# Notebook: a three-helix minibinder against a bacterial nucleotidyltransferase domain

A methionine sits in the middle of this site, on a target helix, with leucines and a phenylalanine close by and charged arginines and a lysine around them. The target is a polymerase beta nucleotidyltransferase domain-containing protein from bacteria. The binder is a minibinder of 80 residues.

Target sequence: MTPMTALESTPAAAQRTAAFFEREKRPAVASVYLFGSRAEGREHRESDLDLGLLLDRSVLPTRRERFDTAVRLSAELQAENATNPVDLVVLNDAPPLFARRIVTEGRRVYCRDLEIDHAFVRDVQLRAADLQPFLERMQALKLEALAPR

Starting binder sequence: DDEEEEEEKNSKLIEELKEVAEELHKYFEKYGDDEFEFLIEEILKLIKEYLTSKSKKVLEKLIEALDKFFESLESPDAFQ

Co-folded model of the target and the binder:
Amino acid sequence: MTPMTALESTPAAAQRTAAFFEREKRPAVASVYLFGSRAEGREHRESDLDLGLLLDRSVLPTRRERFDTAVRLSAELQAENATNPVDLVVLNDAPPLFARRIVTEGRRVYCRDLEIDHAFVRDVQLRAADLQPFLERMQALKLEALAPR
Amino acid sequence: DDEEEEEEKNSKLIEELKEVAEELHKYFEKYGDDEFEFLIEEILKLIKEYLTSKSKKVLEKLIEALDKFFESLESPDAFQ
């Protein structure tokens, strides 16, 4: 009887994820990141397996194709991960601050194409840096307007 | 007098918010991010309504729209 499987460690989750993507070459997948509580070492027994998927736009040029691919990969990963839900995010189409957090604070567990990965990481950080000051100012103004008078 | 002074202060803050929101709109338009462009357009609409009406109800709706916008930036599933 094995239903009381021990909590999977972050290194084991990273290794298992890498093995999944390395078993079969997928031209569409450039790199994969582990993020969320597992990447931060705060995981608990019920933590999701949160993965950021960077796809090659030359292979999957449309948002629909990238979404459909992510759904299929999520189902395949879920079938092999009996303990916790798998959550896949397509980095190409994610909000830029969210994608930046994944690639800078997360752990890259698989990379097939370093040129695509490095270009994305550079681009998302630049886009986020351009965006951040306006967001900070807007949040500050919102809070000042909310302040009790 | 206190109510009039607070209304003036709020209007000044909302005018400044309008300028920031317009820059964000240009940013999302430039990068083709239609979902955030839409959210910012709704925020701009509420800003214009507030500046005309000075309605506290409109201000509350604007705050809610801003909250939704920031929540969407932190999660890809925030559009529910």

The methionine is target M138. In the starting model, binder L17, V20 and L24 on helix 1 and L66, F69 and F70 on helix 3 all pack against it. Around this greasy core, binder E16 pairs with target R137 and binder D67 with target K142. On helix 2, binder F36 covers target P95.

Structures and outcomes here are computed, not measured: every effect on binding is read from how a structure prediction model scores the interface. Whether any of these designs binds in reality is unknown. Each trial starts from the best design so far, and its mutations are kept only if the prediction improves.

## Trial 1: E35P and L73Q

Binder E35, on helix 2, has no steady contact with the target. Binder L73, near the end of helix 3, packs on target L135.

If the binder takes on E35P and L73Q, its engagement with the target will likely be impaired. The best design so far stays as it was.

P35 now rests on target D93. Q73 leaves L135 for target L97, packing there and hydrogen-bonding to its backbone. Meanwhile, on helix 1, L17 loses M138 and E23 loses F134. That lost greasy packing fits the result, but nothing here separates the two mutations.

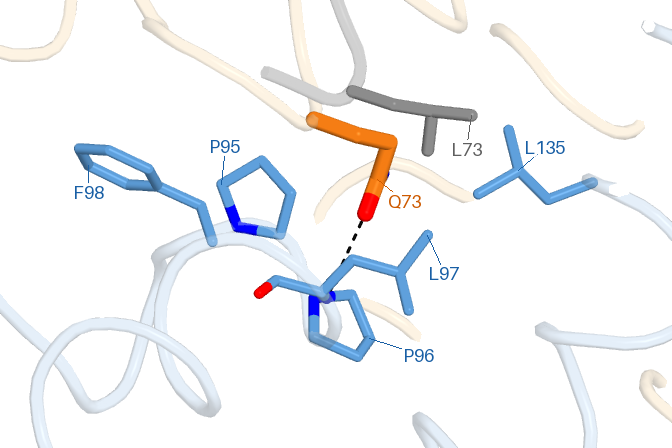
Close-up of L73Q, with the old side chain in gray, the new one in orange and target residues P95, P96, L97, F98 and L135 in blue. The close-ups each come from a single predicted structure, whose polar contacts are dashed; only those that persist from model to model count as bonds in the text.

## Trial 2: F36A, F69Y and E74Y

Binder F36 packs on target P95, and F69 on helix 3 packs on target L135 and M138. E74, one turn further along, only grazes target F98.

Following F36A, F69Y and E74Y, the modelled complex with the target is far less stable. None of the three is kept.

A36 reaches nothing on the target. Y69 holds M138 but loses L135, while Y74 gains packing on L97. Alanine is probably too small to replace the phenylalanine ring over P95, though how much of the damage belongs to each mutation stays open.

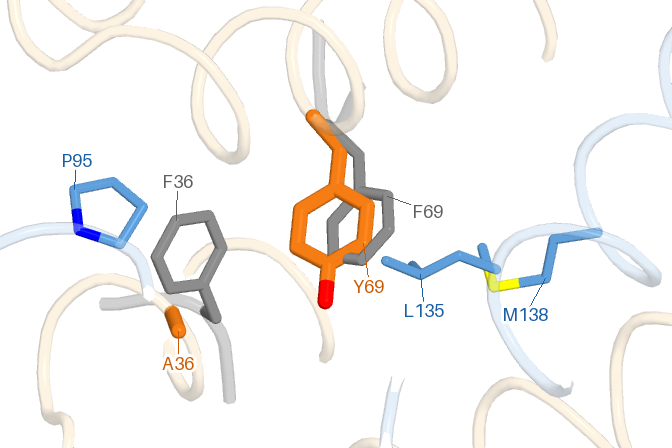
Close-up of F69Y and F36A with target residues P95, L135 and M138.

## Trial 3: K9E, E16V and D67V

Binder K9 sits near target R149, a like charge. E16 forms a salt bridge with target R137 and packs on L141. D67, on helix 3, forms a salt bridge with target K142.

This trio within the binding region of the binder is predicted to disfavor binding to the target. The best design so far is unchanged.

E9 finds no steady partner. V16 keeps L141 but not R137, and V67 hardly reaches target L143. The binder shifts its pose: E19 picks up R137 and K30 pairs with D130, but L17 comes away from M138. A likely reason is that valine has no charge to offer the target's arginine or lysine.

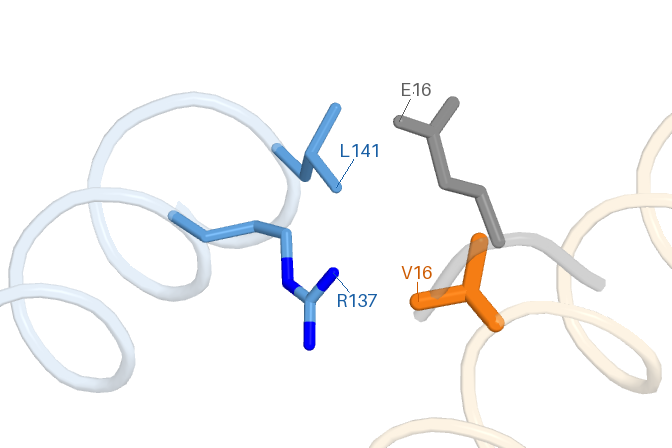
Close-up of E16V with target residues R137 and L141.

## Trial 4: L24W, F28M and F69S

All three positions face greasy target surface. Binder L24 packs on F134, L135 and M138, F28 on L131, and F69 on L135 and M138.

Binding verdict, L24W, F28M and F69S in the binder: predicted to be much worsened. The mutations are dropped.

The model no longer settles on a trustworthy placement for the binder, so the new contacts cannot be read. Serine is small and polar, which probably suits the surface at L135 and M138 poorly, but the three changes are not separated.

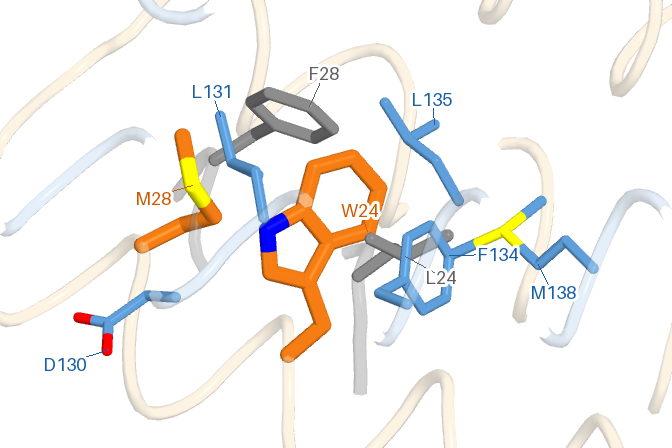
Close-up of L24W and F28M with target residues D130, L131, F134, L135 and M138.

## Trial 5: E16F, E23R and F69D

Binder E16 pairs with target R137 and packs on L141. E23, further along helix 1, packs on target F134 through the carbon part of its side chain. F69 again covers L135 and M138.

If the binder takes on E16F, E23R and F69D, its engagement with the target will likely be severely impaired. The best design so far stands.

Again there is no dependable pose from which to read contacts. Aspartate would set a negative charge against a leucine and a methionine, a plausible source of trouble, though the other two mutations may contribute.

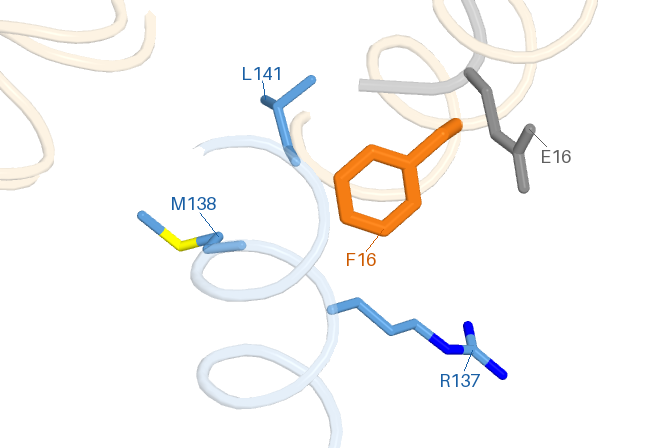
Close-up of E16F with target residues R137, M138 and L141.

## Trial 6: K12R, L59F and F70L

Binder K12 on helix 1 and L59 on helix 3 have no steady target contact. F70 packs on target L135, M138 and Q139.

Following K12R, L59F and F70L, the predicted complex with the target is more stable. All three mutations are carried forward in a new best design so far.

F59 now packs on target A145, and L70 keeps every partner F70 had. R12 still touches nothing steadily. Elsewhere, the K9 side chain hydrogen-bonds to the backbone of target E144, and Y27 reaches D130. The larger greasy side chain at position 59 likely helps by covering A145, but the gain belongs to the set.

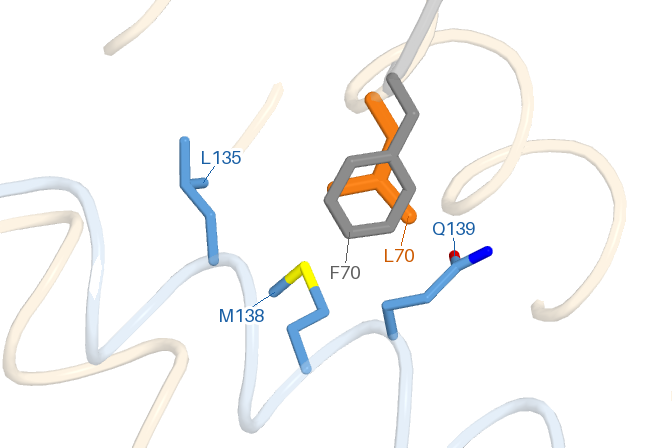
Close-up of F70L with target residues L135, M138 and Q139.

## Trial 7: E6Q and F79Y

Binder E6, near the start of helix 1, just brushes target R149. F79, in the C-terminal loop, has no steady contact.

E6Q and F79Y together are predicted to have a neutral influence on binding to the target. Neither is kept.

The Q6 side chain gains a hydrogen bond to the backbone of R149, while Y79 still touches nothing steadily. One polar contact gained at this end of the helix seems to count for little.

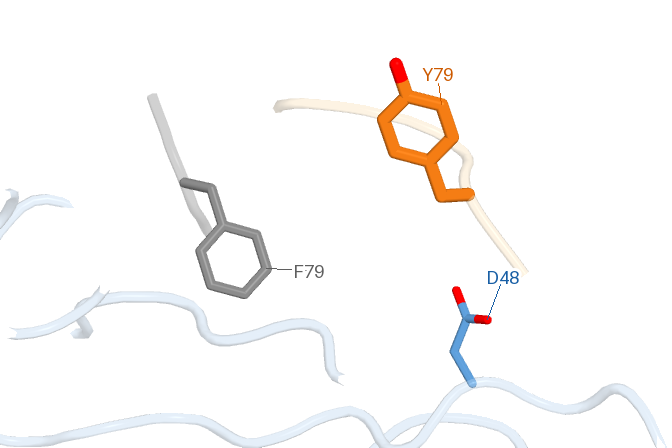
Close-up of F79Y, the old binder laid onto the new pose, with target residue D48.

## Trial 8: F28L, L66T and F79W

Binder F28 packs on target L131, and L66 on M138 and K142. F79 remains without a steady partner.

Binding verdict, F28L, L66T and F79W in the binder: predicted to be worsened. The best design so far stays in place.

L28 loses L131. T66 keeps M138 and trades K142 for F134, and W79 packs on P95. The pose shifts, pairing E19 with R137 and K30 with D130, yet L17 loses M138. Leucine and threonine are smaller than the residues they replace and probably cover less greasy surface.

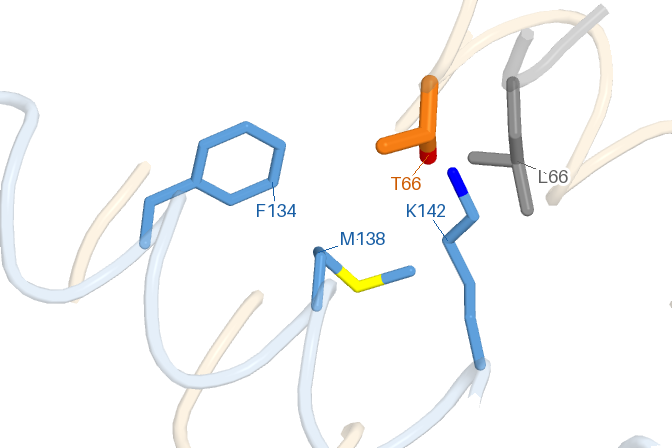
Close-up of L66T with target residues F134, M138 and K142.

## Trial 9: E23W, L70Y and S75V

Binder E23 packs on target F134. L70, carried from trial 6, covers L135, M138 and Q139. S75, in the loop after helix 3, scarcely meets P95.

If the binder takes on E23W, L70Y and S75V, its predicted engagement with the target is impaired. The mutations are not kept.

W23 holds F134, adds L131 and hydrogen-bonds to the backbone of D130. Y70 loses Q139, and V75 does no more than S75 did. The pose shifts: L13 leaves E144 and A145, and K9 loses its hydrogen bond. Tyrosine may be too bulky at position 70, but this trial cannot isolate it.

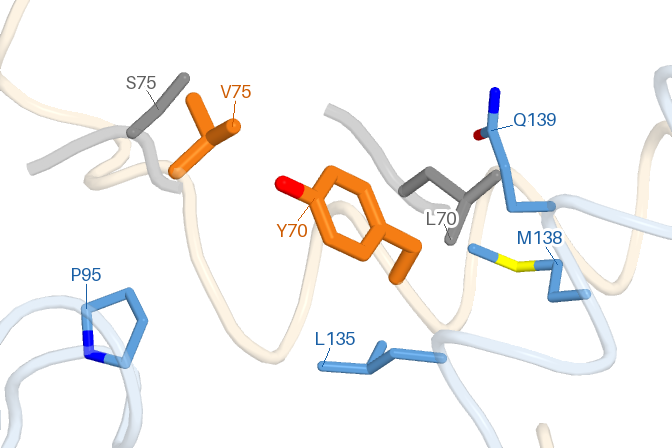
Close-up of L70Y and S75V with target residues P95, L135, M138 and Q139.

## Trial 10: L13I and D33M

Binder L13, on helix 1, packs on target E144 and A145. D33, in the loop between helices 1 and 2, forms a salt bridge with target R127.

Following L13I and D33M, the modelled complex with the target is more stable. Both mutations join the best design so far.

I13 keeps its partners and adds L141. M33 gives up the salt bridge and packs on P96 instead, while K9 loses its bond to the E144 backbone. The added greasy contact plausibly repays the lost charge pair, though the two mutations are untested apart.

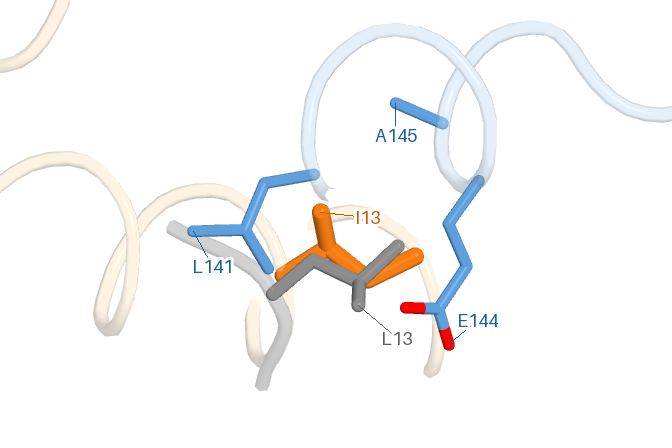
Close-up of L13I with target residues L141, E144 and A145.

## Trial 11: Y27Q and Y31E

Binder Y27, on helix 1, packs on target D130 and L131, and its side chain hydrogen-bonds to the backbone of R127. Y31, one turn on, packs on R127.

Y27Q and Y31E within the binding region of the binder are predicted to disfavor binding to the target. Both tyrosines stay.

Q27 keeps only L131. E31 makes a salt bridge with R127, and L70 loses L135. Glutamine has no aromatic ring to lay against the target, a likely cost that the new charge pair does not repay.

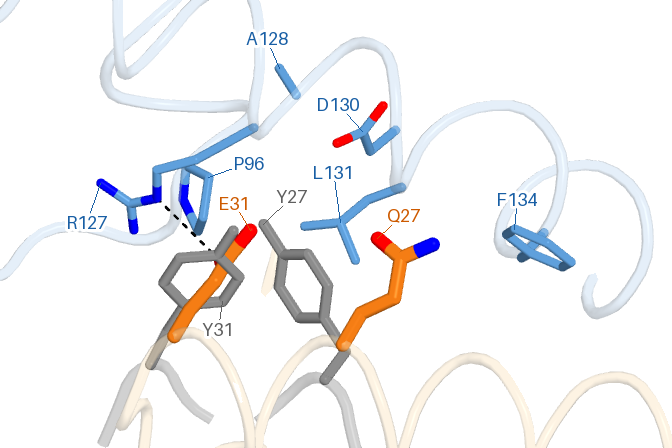
Close-up of Y27Q and Y31E with target residues P96, R127, A128, D130, L131 and F134.

## Trial 12: E35L, F59H and L70F

Binder E35 now forms a salt bridge with target R63. F59 packs on A145, and L70 on L135, M138 and Q139.

Binding verdict, E35L, F59H and L70F in the binder: predicted to be worsened. The best design so far does not change.

L35 has no steady contact, H59 keeps A145, and F70 loses L135. Binder I40 newly packs on M138. Leucine cannot answer the charge on R63, which may explain part of the loss.

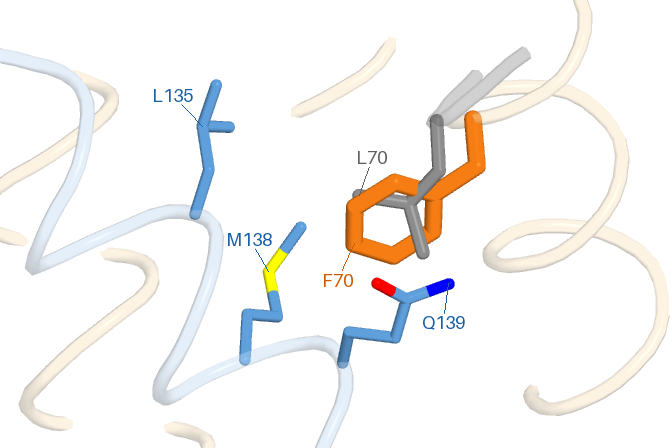
Close-up of L70F with target residues L135, M138 and Q139.

## Trial 13: E5L, E6Q and I13V

Binder E5 forms a salt bridge with target R149, and E6 has no steady contact. I13 packs on L141, E144 and A145.

If the binder takes on E5L, E6Q and I13V, its engagement with the target will likely be preserved. With no gain, the mutations are left out.

L5 packs on R149, Q6 lightly touches the target's tail, and V13 keeps all of I13's partners. K9 regains its bond to the E144 backbone. Valine and isoleucine are both branched and greasy, which probably makes them near-equivalent here.

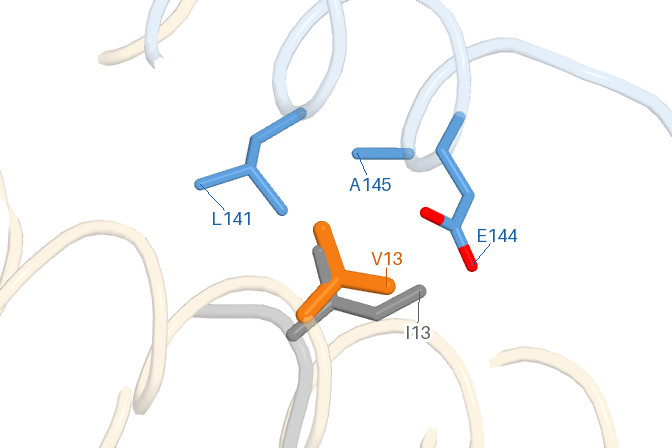
Close-up of I13V with target residues L141, E144 and A145.

## Trial 14: E8A, F38R and L73Q

Binder E8 and F38 have no steady target contact. L73 packs on target L135.

Following E8A, F38R and L73Q, the predicted complex with the target is more stable. All three are carried into the best design so far.

A8 and R38 still touch nothing steadily, and Q73 this time stays on L135. Y27 gains P96, while L24 and L70 lose L135. The contacts do not explain the gain. L73Q also appears in trial 1, so its effect may depend on what accompanies it.

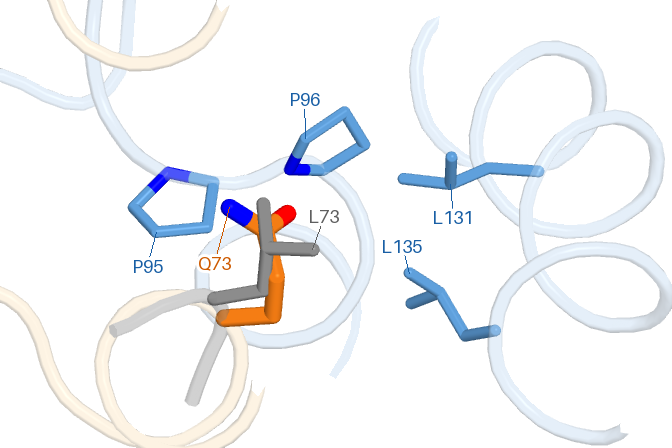
Close-up of L73Q with target residues P95, P96, L131 and L135.

## Trial 15: A21D, F36W and Q80F

Binder A21 lightly touches target M138, and F36 packs on P95. Q80, the last residue, hydrogen-bonds to D87 through its side chain.

A21D, F36W and Q80F in the binder are predicted to strongly disfavor binding to the target. None is kept.

W36 moves to P96 and L131. F80 packs on F67, A70, V71, L88 and V90, but L17 loses M138 and Y27 loses P96 and its hydrogen bond. Aspartate's charge is a poor match for the greasy surface near M138, a possible cause among three.

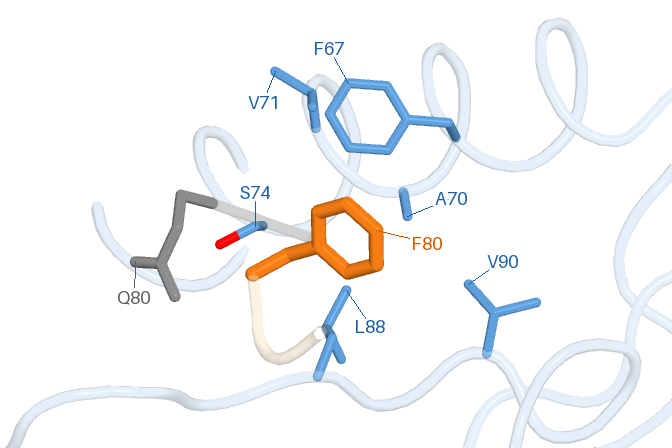
Close-up of Q80F, the old binder laid onto the new pose, with target residues F67, A70, V71, S74, L88 and V90.

## Trial 16: F28R, L66F and P76A

Binder F28 packs on target L131, and L66 on M138 and K142. P76, in the C-terminal loop, packs on V89, P95 and F98.

Binding verdict, F28R, L66F and P76A in the binder: predicted to be far worse. The best design so far is retained.

R28 loses L131, F66 keeps both partners, and A76 keeps only F98. Y27 loses P96, L131 and its hydrogen bond. Arginine's charge probably suits L131 badly, but its share is not isolated.

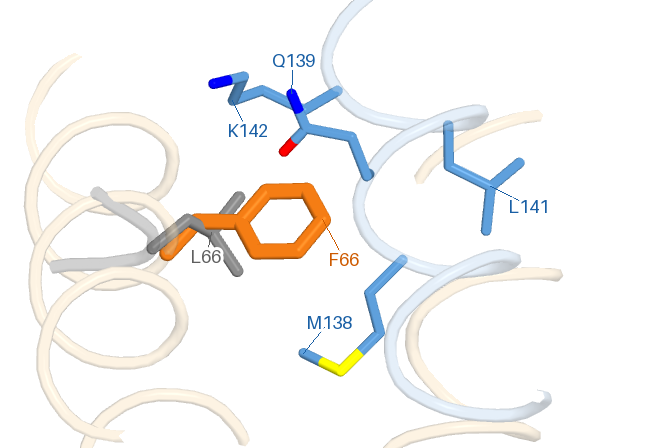
Close-up of L66F with target residues M138, Q139, L141 and K142.

## The best design overall

The design from trial 14 finishes as the best, predicted to be far better than the start. It carries K12R, L59F, F70L, L13I, D33M, E8A, F38R and L73Q.

Final binder sequence: DDEEEEEAKNSRIIEELKEVAEELHKYFEKYGMDEFERLIEEILKLIKEYLTSKSKKVFEKLIEALDKFLESQESPDAFQ

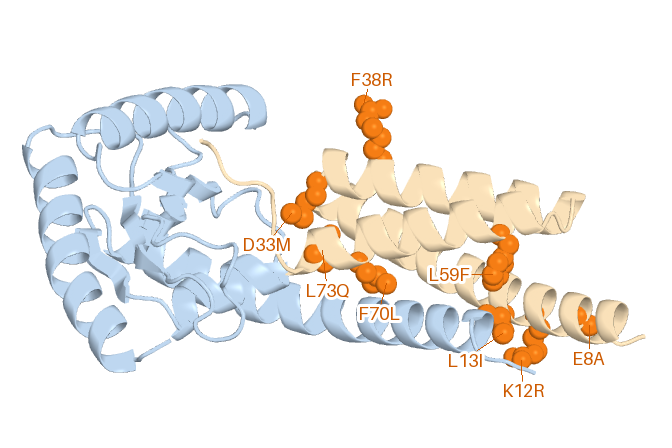
The whole final complex, target in pale blue and binder in pale orange, with the side chains that differ from the start as orange spheres.

## What this target wants from a binder

The predictions favor a greasy core around target M138. Binder L17, V20, L24, L66, F69 and L70 supply it. Position 69 looks best left as phenylalanine: tyrosine, serine and aspartate all appear in sets that fare far worse. At position 70, leucine is favored over phenylalanine or tyrosine, though always in company. L66 is safest kept, since neither threonine nor phenylalanine comes with a gain.

Beside the core, F28 belongs on L131, and the sets with methionine, leucine or arginine there all lose. F36 should stay on P95, as alanine and tryptophan both accompany large losses. Y27 and Y31 are worth keeping as a pair. Position 13 accepts isoleucine or valine, and a phenylalanine at 59 and a methionine at 33 belong to sets that improve.

Around the edge, charge should answer charge: E16 for R137, D67 for K142 and E35 for R63. The salt bridge from E5 to R149 looks less essential, since the set that removes it holds steady.

What to avoid is charge or small polar groups against the greasy core, and extra bulk added merely to gain contacts, as W23 and F80 show. Most mutations are tested in groups, so these are leanings to test one at a time, not settled rules.